Shaping a minibinder against a mycobacterial serine O-acetyltransferase

The target was serine O-acetyltransferase from Mycobacterium sp., an enzyme of cysteine biosynthesis. Its site lay near the start of the chain shown, where loops led into a short strand. Every structure and every shift in binding described here came from computation, and none was checked by experiment.

The target sequence: MSVVIGETTEIGDDVSIYQGVTLGGTGKDTGKRHPTIGDRVIVSSGAKVLGPFKVGNDVKIGAGSVVLKEVPDGCTVVGVPGIIVKRPGQHTEEMNQVDLPDPTTVEMECLRRRIVMLEQKVKELENESIQHSDEK

The starting binder, 78 residues long: QEYYRFPLSFTYRGVPIDLANLPLPPGPVTVELGGVPVEIRVTLLSDEYARLTIEFDDPEDGRRRRLTIEARATRVPQ

Predicted structure:
Amino acid sequence: MSVVIGETTEIGDDVSIYQGVTLGGTGKDTGKRHPTIGDRVIVSSGAKVLGPFKVGNDVKIGAGSVVLKEVPDGCTVVGVPGIIVKRPGQHTEEMNQVDLPDPTTVEMECLRRRIVMLEQKVKELENESIQHSDEK
Amino acid sequence: QEYYRFPLSFTYRGVPIDLANLPLPPGPVTVELGGVPVEIRVTLLSDEYARLTIEFDDPEDGRRRRLTIEARATRVPQ
Repeated sequence: MSVVIGETTEIGDDVSIYQGVTLGGTGKDTGKRHPTIGDRVIVSSGAKVLGPFKVGNDVKIGAGSVVLKEVPDGCTVVGVPGIIVKRPGQHTEEMNQVDLPDPTTVEMECLRRRIVMLEQKVKELENESIQHSDEK
Repeated sequence: QEYYRFPLSFTYRGVPIDLANLPLPPGPVTVELGGVPVEIRVTLLSDEYARLTIEFDDPEDGRRRRLTIEARATRVPQ
């Protein structure tokens, strides 16, 4: 499938665009309707970058991903909708319990809150299962 | 000498990159698009796909612009 690049798209230097990519708009914007792509960005096969936002320098967009909002420099984005799965300076999971006040700490806290909510839902489903099993 | 067609048509930095009706051989070629000399290098990856490197001097600021696109290559019959 061919590549589509919207007329208001701005593209930086050394960008690679693979087959089936769309750099476009959602149809709701006026004026600047298409994304601004930074330098050294890789937009993998079939990815869609839709909207008048910036994709930072040194970003990697995974195959088939749908990116609907701004991406900071150095990040990797995958999925539908696109979710940041790697940021510059992200520590490995073998990084021990060093309490560092940085932006990664904030993102980890958001993930922890999501885990707590999911755990609560699992407990609720387990309680429903227990009550159901009392019915023979 | 074999030529290939690529279904690409868009505007980049004010330059109309319209390759849909422009058969291109493998290797480097310079074509004038929208009054701008554009260097296009076709590197065959397979019988069906090629890598296109598109380069030109931006007419507004003089910077060298480069764009790399992998696209389906359709051989032009002789």

At the outset, the binder's sixth strand paired with the target's backbone from V15 to Q19. Binder L67 and I69, together with L8, F10 and Y12 in and around the first strand, covered the target's nonpolar V3, I5, I11 and I17. Binder R63, R65 and R66 formed salt bridges with target D13 and D14. All swaps below were made in the binder.

The first step, R13N/V29T/Y49F, was predicted to be affinity-enhancing and was kept. In a binder loop, N13 grazed target I11, while T29 in the third strand stayed out of contact. F49, in the fifth strand, lay against target Q19 as tyrosine had, suggesting that the hydroxyl was dispensable. These small changes did not clearly explain the gain.

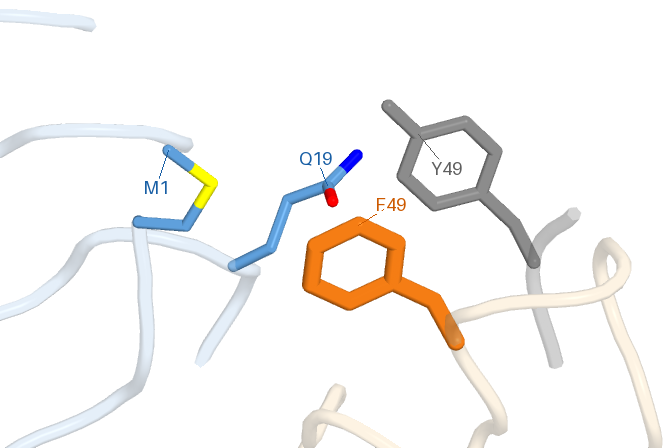
Y49F beside target M1 and Q19, with the old side chain gray, the new one orange and target residues blue. Only one of the repeated predictions is pictured each time, with dashes for its possible hydrogen bonds; the text counts only contacts that most of the models share.

The model suggested that E2H/F10Y/T30P left affinity far lower than before. No reliable complex emerged. Only F10 had touched the target, at I5, where an added hydroxyl might have been awkward, though the other swaps could have affected the fold.

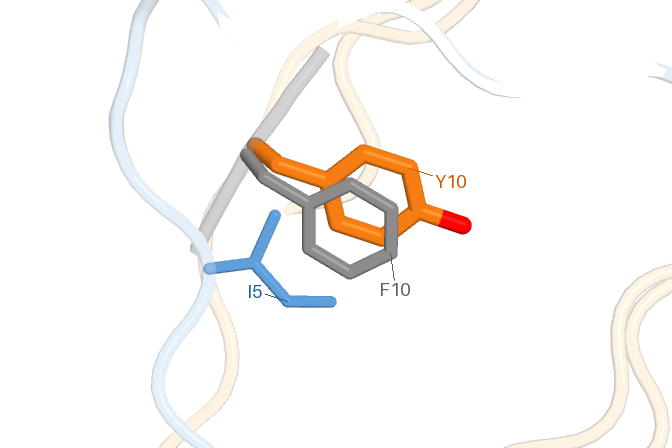
F10Y overlaid on the earlier pose, near target I5.

With N13D/F49M/L67Q in place, predicted binding was much weaker than for the best design so far, and the binder's placement became uncertain. Binder L67 had nestled against target I11, V15 and I17, a greasy patch that plausibly had little use for a polar glutamine.

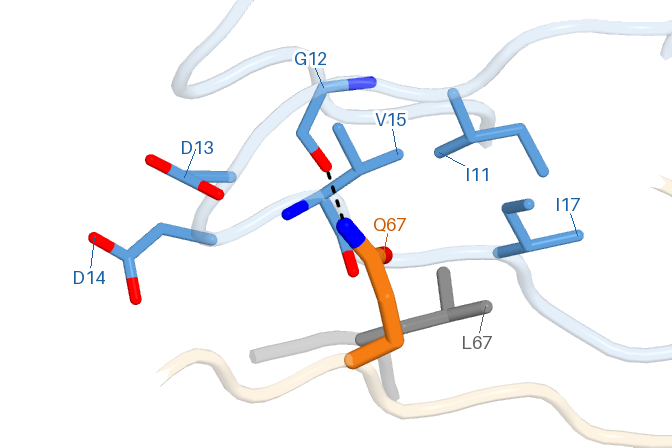
L67Q with target I11 through V15, and I17.

Adding F49L/L67I/T68L was expected to make binding weaker. Binder L49 still met target Q19, and L68 kept its strand pairing while reaching target S16. But the differently branched I67 retained only target I17, and binder R63 lost its salt bridge with D13. Those losses may have outweighed the new contact.

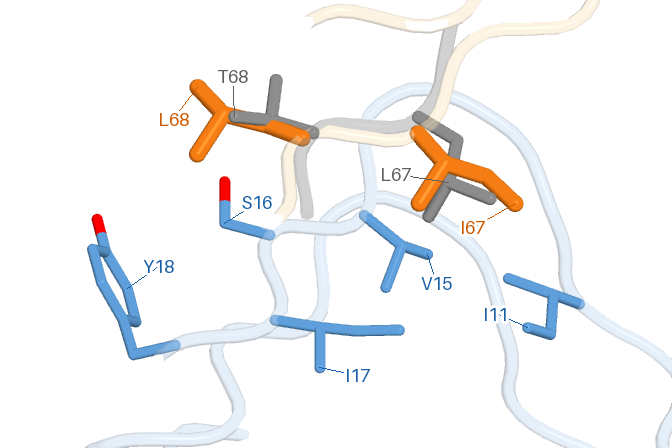
T68L and L67I facing target I11 and V15 through Y18.

Against the target, the F10W/R65V/I69Y form performed far worse in the calculation, with no credible binding arrangement. Larger rings might have crowded the spots where binder F10 and I69 had met target I5, V3 and I17, and valine could not replace the salt bridge from R65 to target D13.

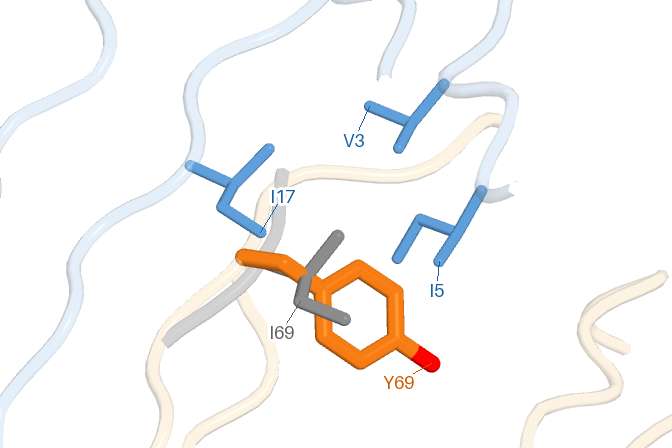
I69Y overlaid on the earlier pose, near target V3, I5 and I17.

Carrying F10E/Y12F/E70I, the binder was predicted to be much weaker, and its position was unresolved. Glutamate put a charge where F10 had covered target I5. F12 lacked the hydroxyl that had bonded to target G12's backbone, and I70 replaced a side chain lying along target Y18 and Q19. Any of these could have mattered.

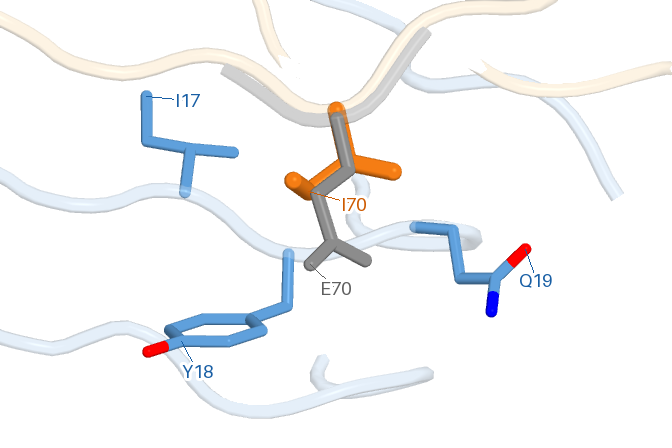
E70I overlaid on the earlier pose, near target I17, Y18 and Q19.

F10Y/V36Q was classed by prediction as strongly affinity-reducing, again without a dependable complex. Suspicion fell on the recurring tyrosine beside target I5, although V36, away from the target in the fourth strand, might have supported the fold.

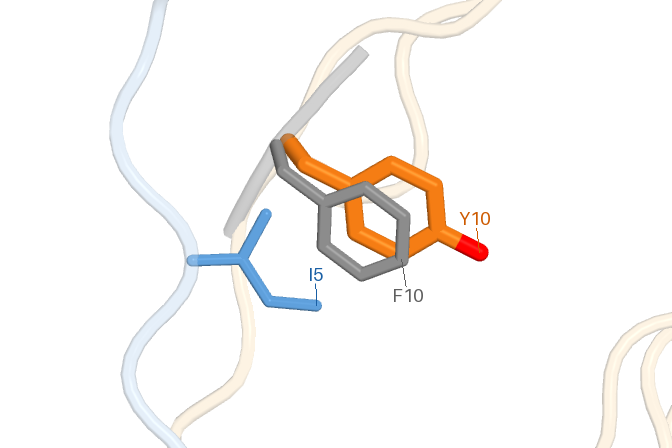
F10Y overlaid on the earlier pose, beside target I5.

The model put affinity higher with E2H/Y12I/E55R, which became the best design so far. Binder H2 and R55 made no lasting contact. I12 gave up tyrosine's hydrogen bond but spread across target I5, T9 and I11. Nearby, binder T11 reached target E7, and N13 paired with T9's backbone. Binder R63 and R65 both lost their salt bridges, so a closer fit along the first strand seemed to compensate.

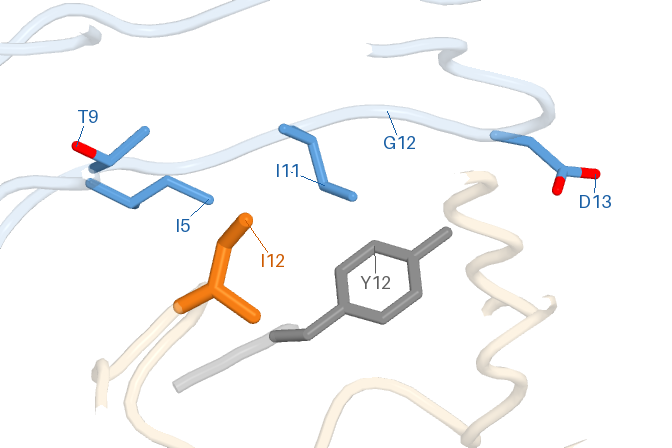
Y12I among target I5, T9, I11, G12 and D13.

With F10Y/R66K/L67I in place, computed binding was about the same, and the swaps were not kept. Binder Y10 hydrogen-bonded to target V3's backbone, so tyrosine could be accommodated in this setting. K66 preserved arginine's contacts, including the salt bridge to target D14, while I67 held I11 but lost V15 and I17. Gains and losses may have cancelled.

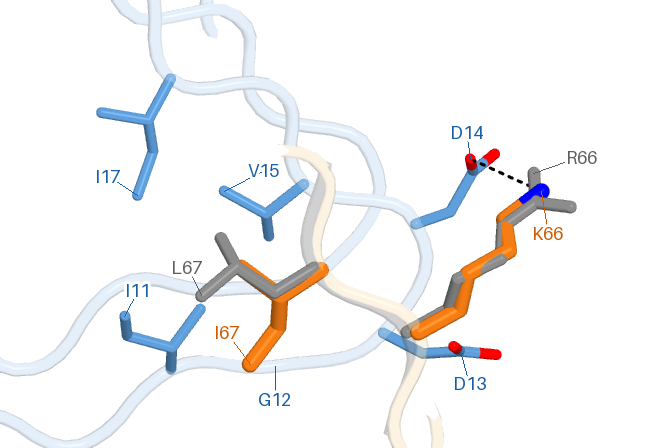
R66K and L67I opposite target I11 through V15, and I17.

Introducing N13S/R64E/L67A was expected to loosen binding greatly. The binder shifted, S13 lost asparagine's hydrogen bonds to target T9 and I11, and E64 put a like charge near target D13. A67 only brushed target V15, apparently too small to fill leucine's place.

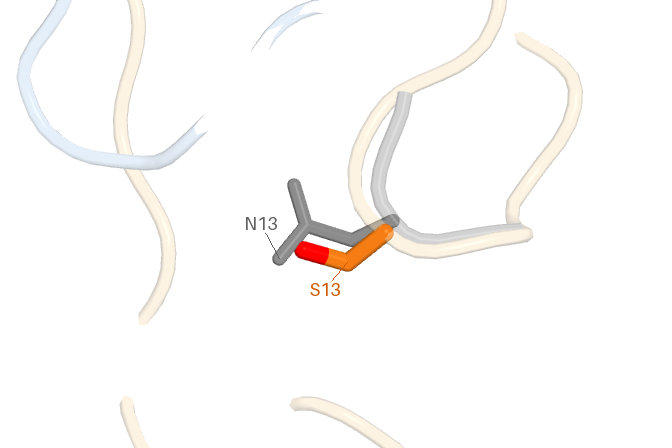
N13S, with the old binder overlaid on the new pose and no target residue close enough to draw.

The N13W/R66Y/R72N form fared far worse in the model, which could not place it reliably. Binder R72 had made no steady contact, but tryptophan brought bulk to N13's snug position by target T9 through I11, and tyrosine removed the charge that had paired with target D14. Which mattered most was unclear.

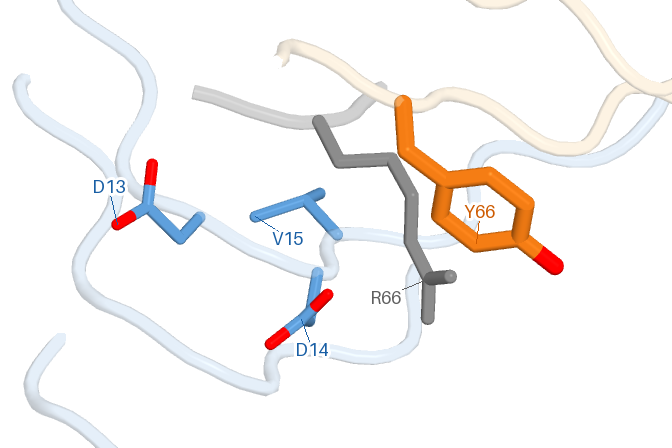
R66Y near target D13, D14 and V15.

Carrying T30P/R63K, the design was probably a stronger binder, by prediction, and it went forward. Neither position, in the third and sixth strands, held the target steadily before or after, so contacts did not explain the improvement.

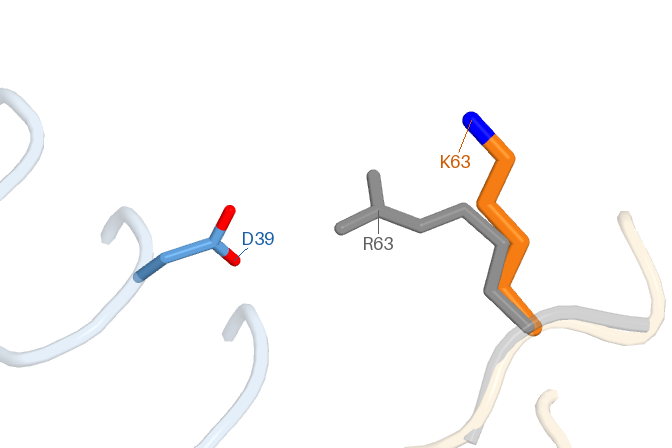
R63K with target D39.

I12F/F49M/R66H was computed to be affinity-enhancing and was adopted. The binder shifted: F12 rested on target G12, where the absence of a side chain can let a ring lie close. Binder F10 extended over target T9 and I11, and L8 reached I5, while N13 lost its hold on T9 and E10. M49 still touched target Q19, and H66 exchanged the salt bridge to target D14 for a hydrogen bond. No single swap could be credited.

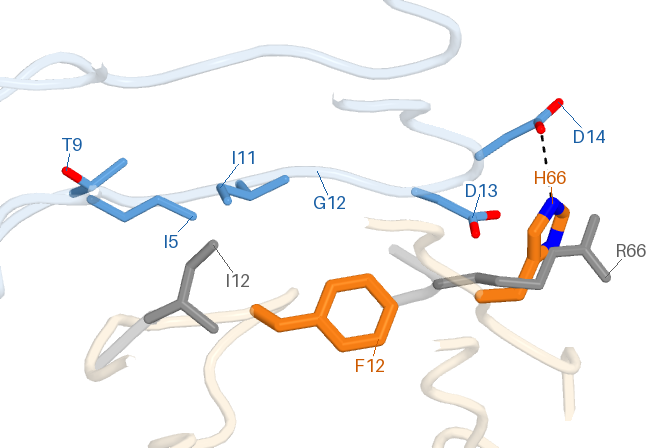
R66H and I12F with target I5, T9 and I11 through D14.

The model suggested that L8S/F12W/E70S left affinity far lower, and it offered no trustworthy complex. The serines were probably too short to cover target I5, Y18 and Q19 as L8 and E70 had, and tryptophan may have been too large above target G12.

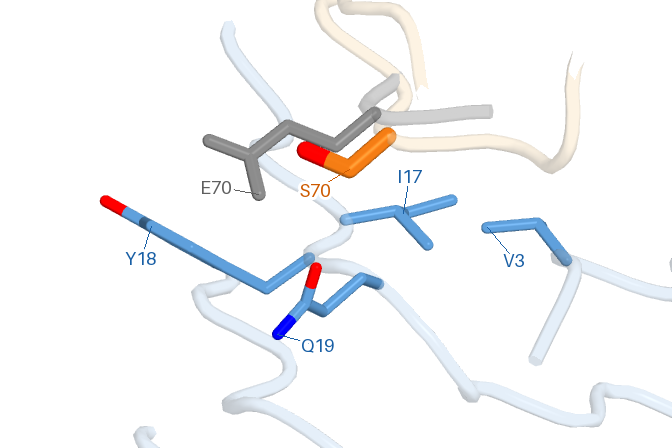
E70S near target V3, I17, Y18 and Q19.

With L67W/T68A/E70I in place, predicted binding was far weaker and no convincing pose remained. All three lay in the binder's sixth strand. Tryptophan may have overfilled the space by target I11 and V15, and alanine favors strands less than threonine does.

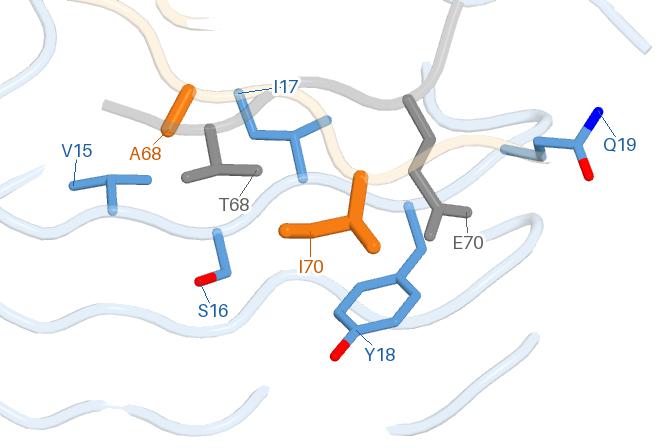
E70I and T68A along target V15 through Q19.

Adding T11S/F12M/R65I was expected to weaken binding sharply. Binder S11 kept threonine's backbone bonds to target T9 and I11 but lost contact with E10. M12 merely skimmed target I11 and G12, and I65 stayed against target D13 without a salt bridge. Strand pairing alone seemed insufficient.

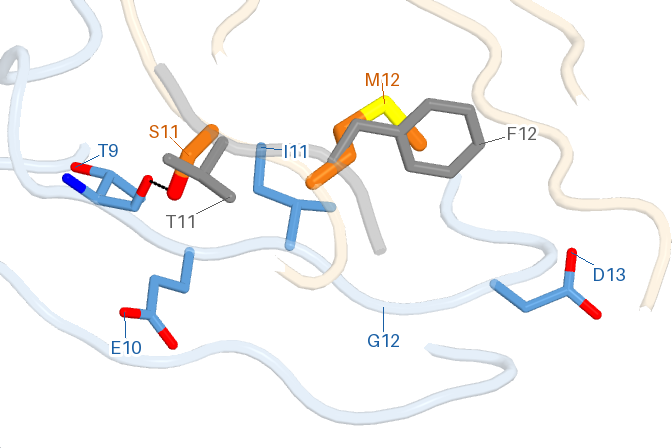
T11S and F12M beside target T9 through D13.

Against the target, the F12M/I69L/E70Q form was modelled as worse than the best design so far. Binder M12 again made only glancing contact, and L69 kept target I17 but lost V3. Q70 preserved glutamate's contacts, which pointed toward the poorer nonpolar fit as the cause.

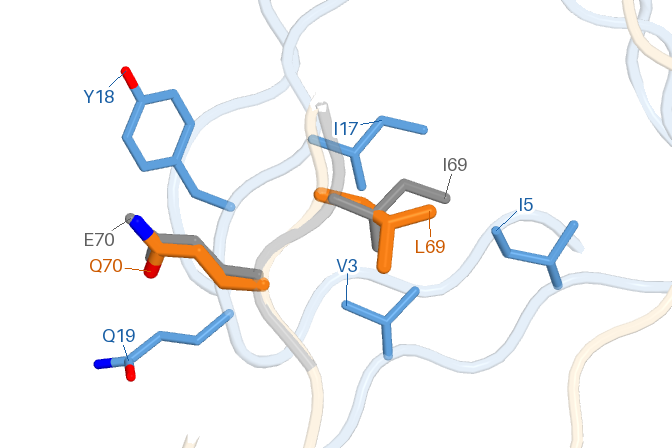
E70Q and I69L with target V3, I5, I17, Y18 and Q19.

The best design overall was the one reached with I12F/F49M/R66H. It differed from the start by E2H/Y12F/R13N/V29T/T30P/Y49M/E55R/R63K/R66H, had a confidently modelled interface, and was predicted to bind far better.

Its sequence: QHYYRFPLSFTFNGVPIDLANLPLPPGPTPVELGGVPVEIRVTLLSDEMARLTIRFDDPEDGKRRHLTIEARATRVPQ

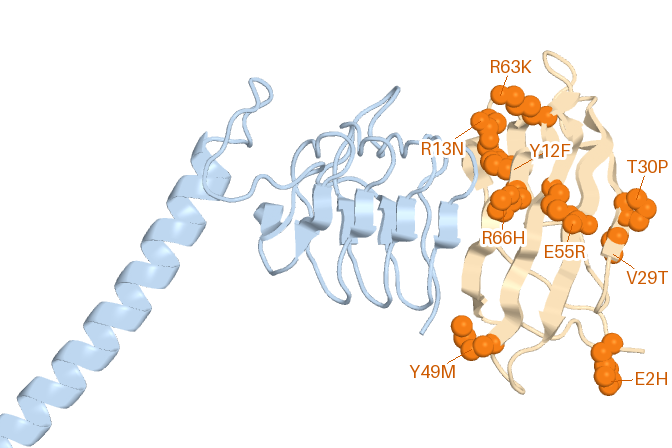
The final complex, with the target pale blue, the binder pale orange and side chains changed from the start as orange spheres.

For this target, the predictions favored backbone pairing on two fronts: binder T11 and N13 with target T9 and I11, and H66, T68 and E70 with target D13 through I17. They favored well-fitted nonpolar side chains, with binder L8, F10, L67 and I69 covering target V3, I5, I11, V15 and I17, and phenylalanine at 12 over target G12. Opposite target D13 and D14, they favored arginine at 65 and a hydrogen-bond donor at 66, where a salt bridge was not essential. Near target Y18 and Q19, they favored a long polar side chain at 70 and phenylalanine or methionine at 49.

The swaps to avoid, always judged in combination, were tryptophan at 10, 12, 13 or 67, a charge at 10, methionine at 12, small or polar residues at 8 or 67, tyrosine or leucine at 69, and loss of the charge at 65.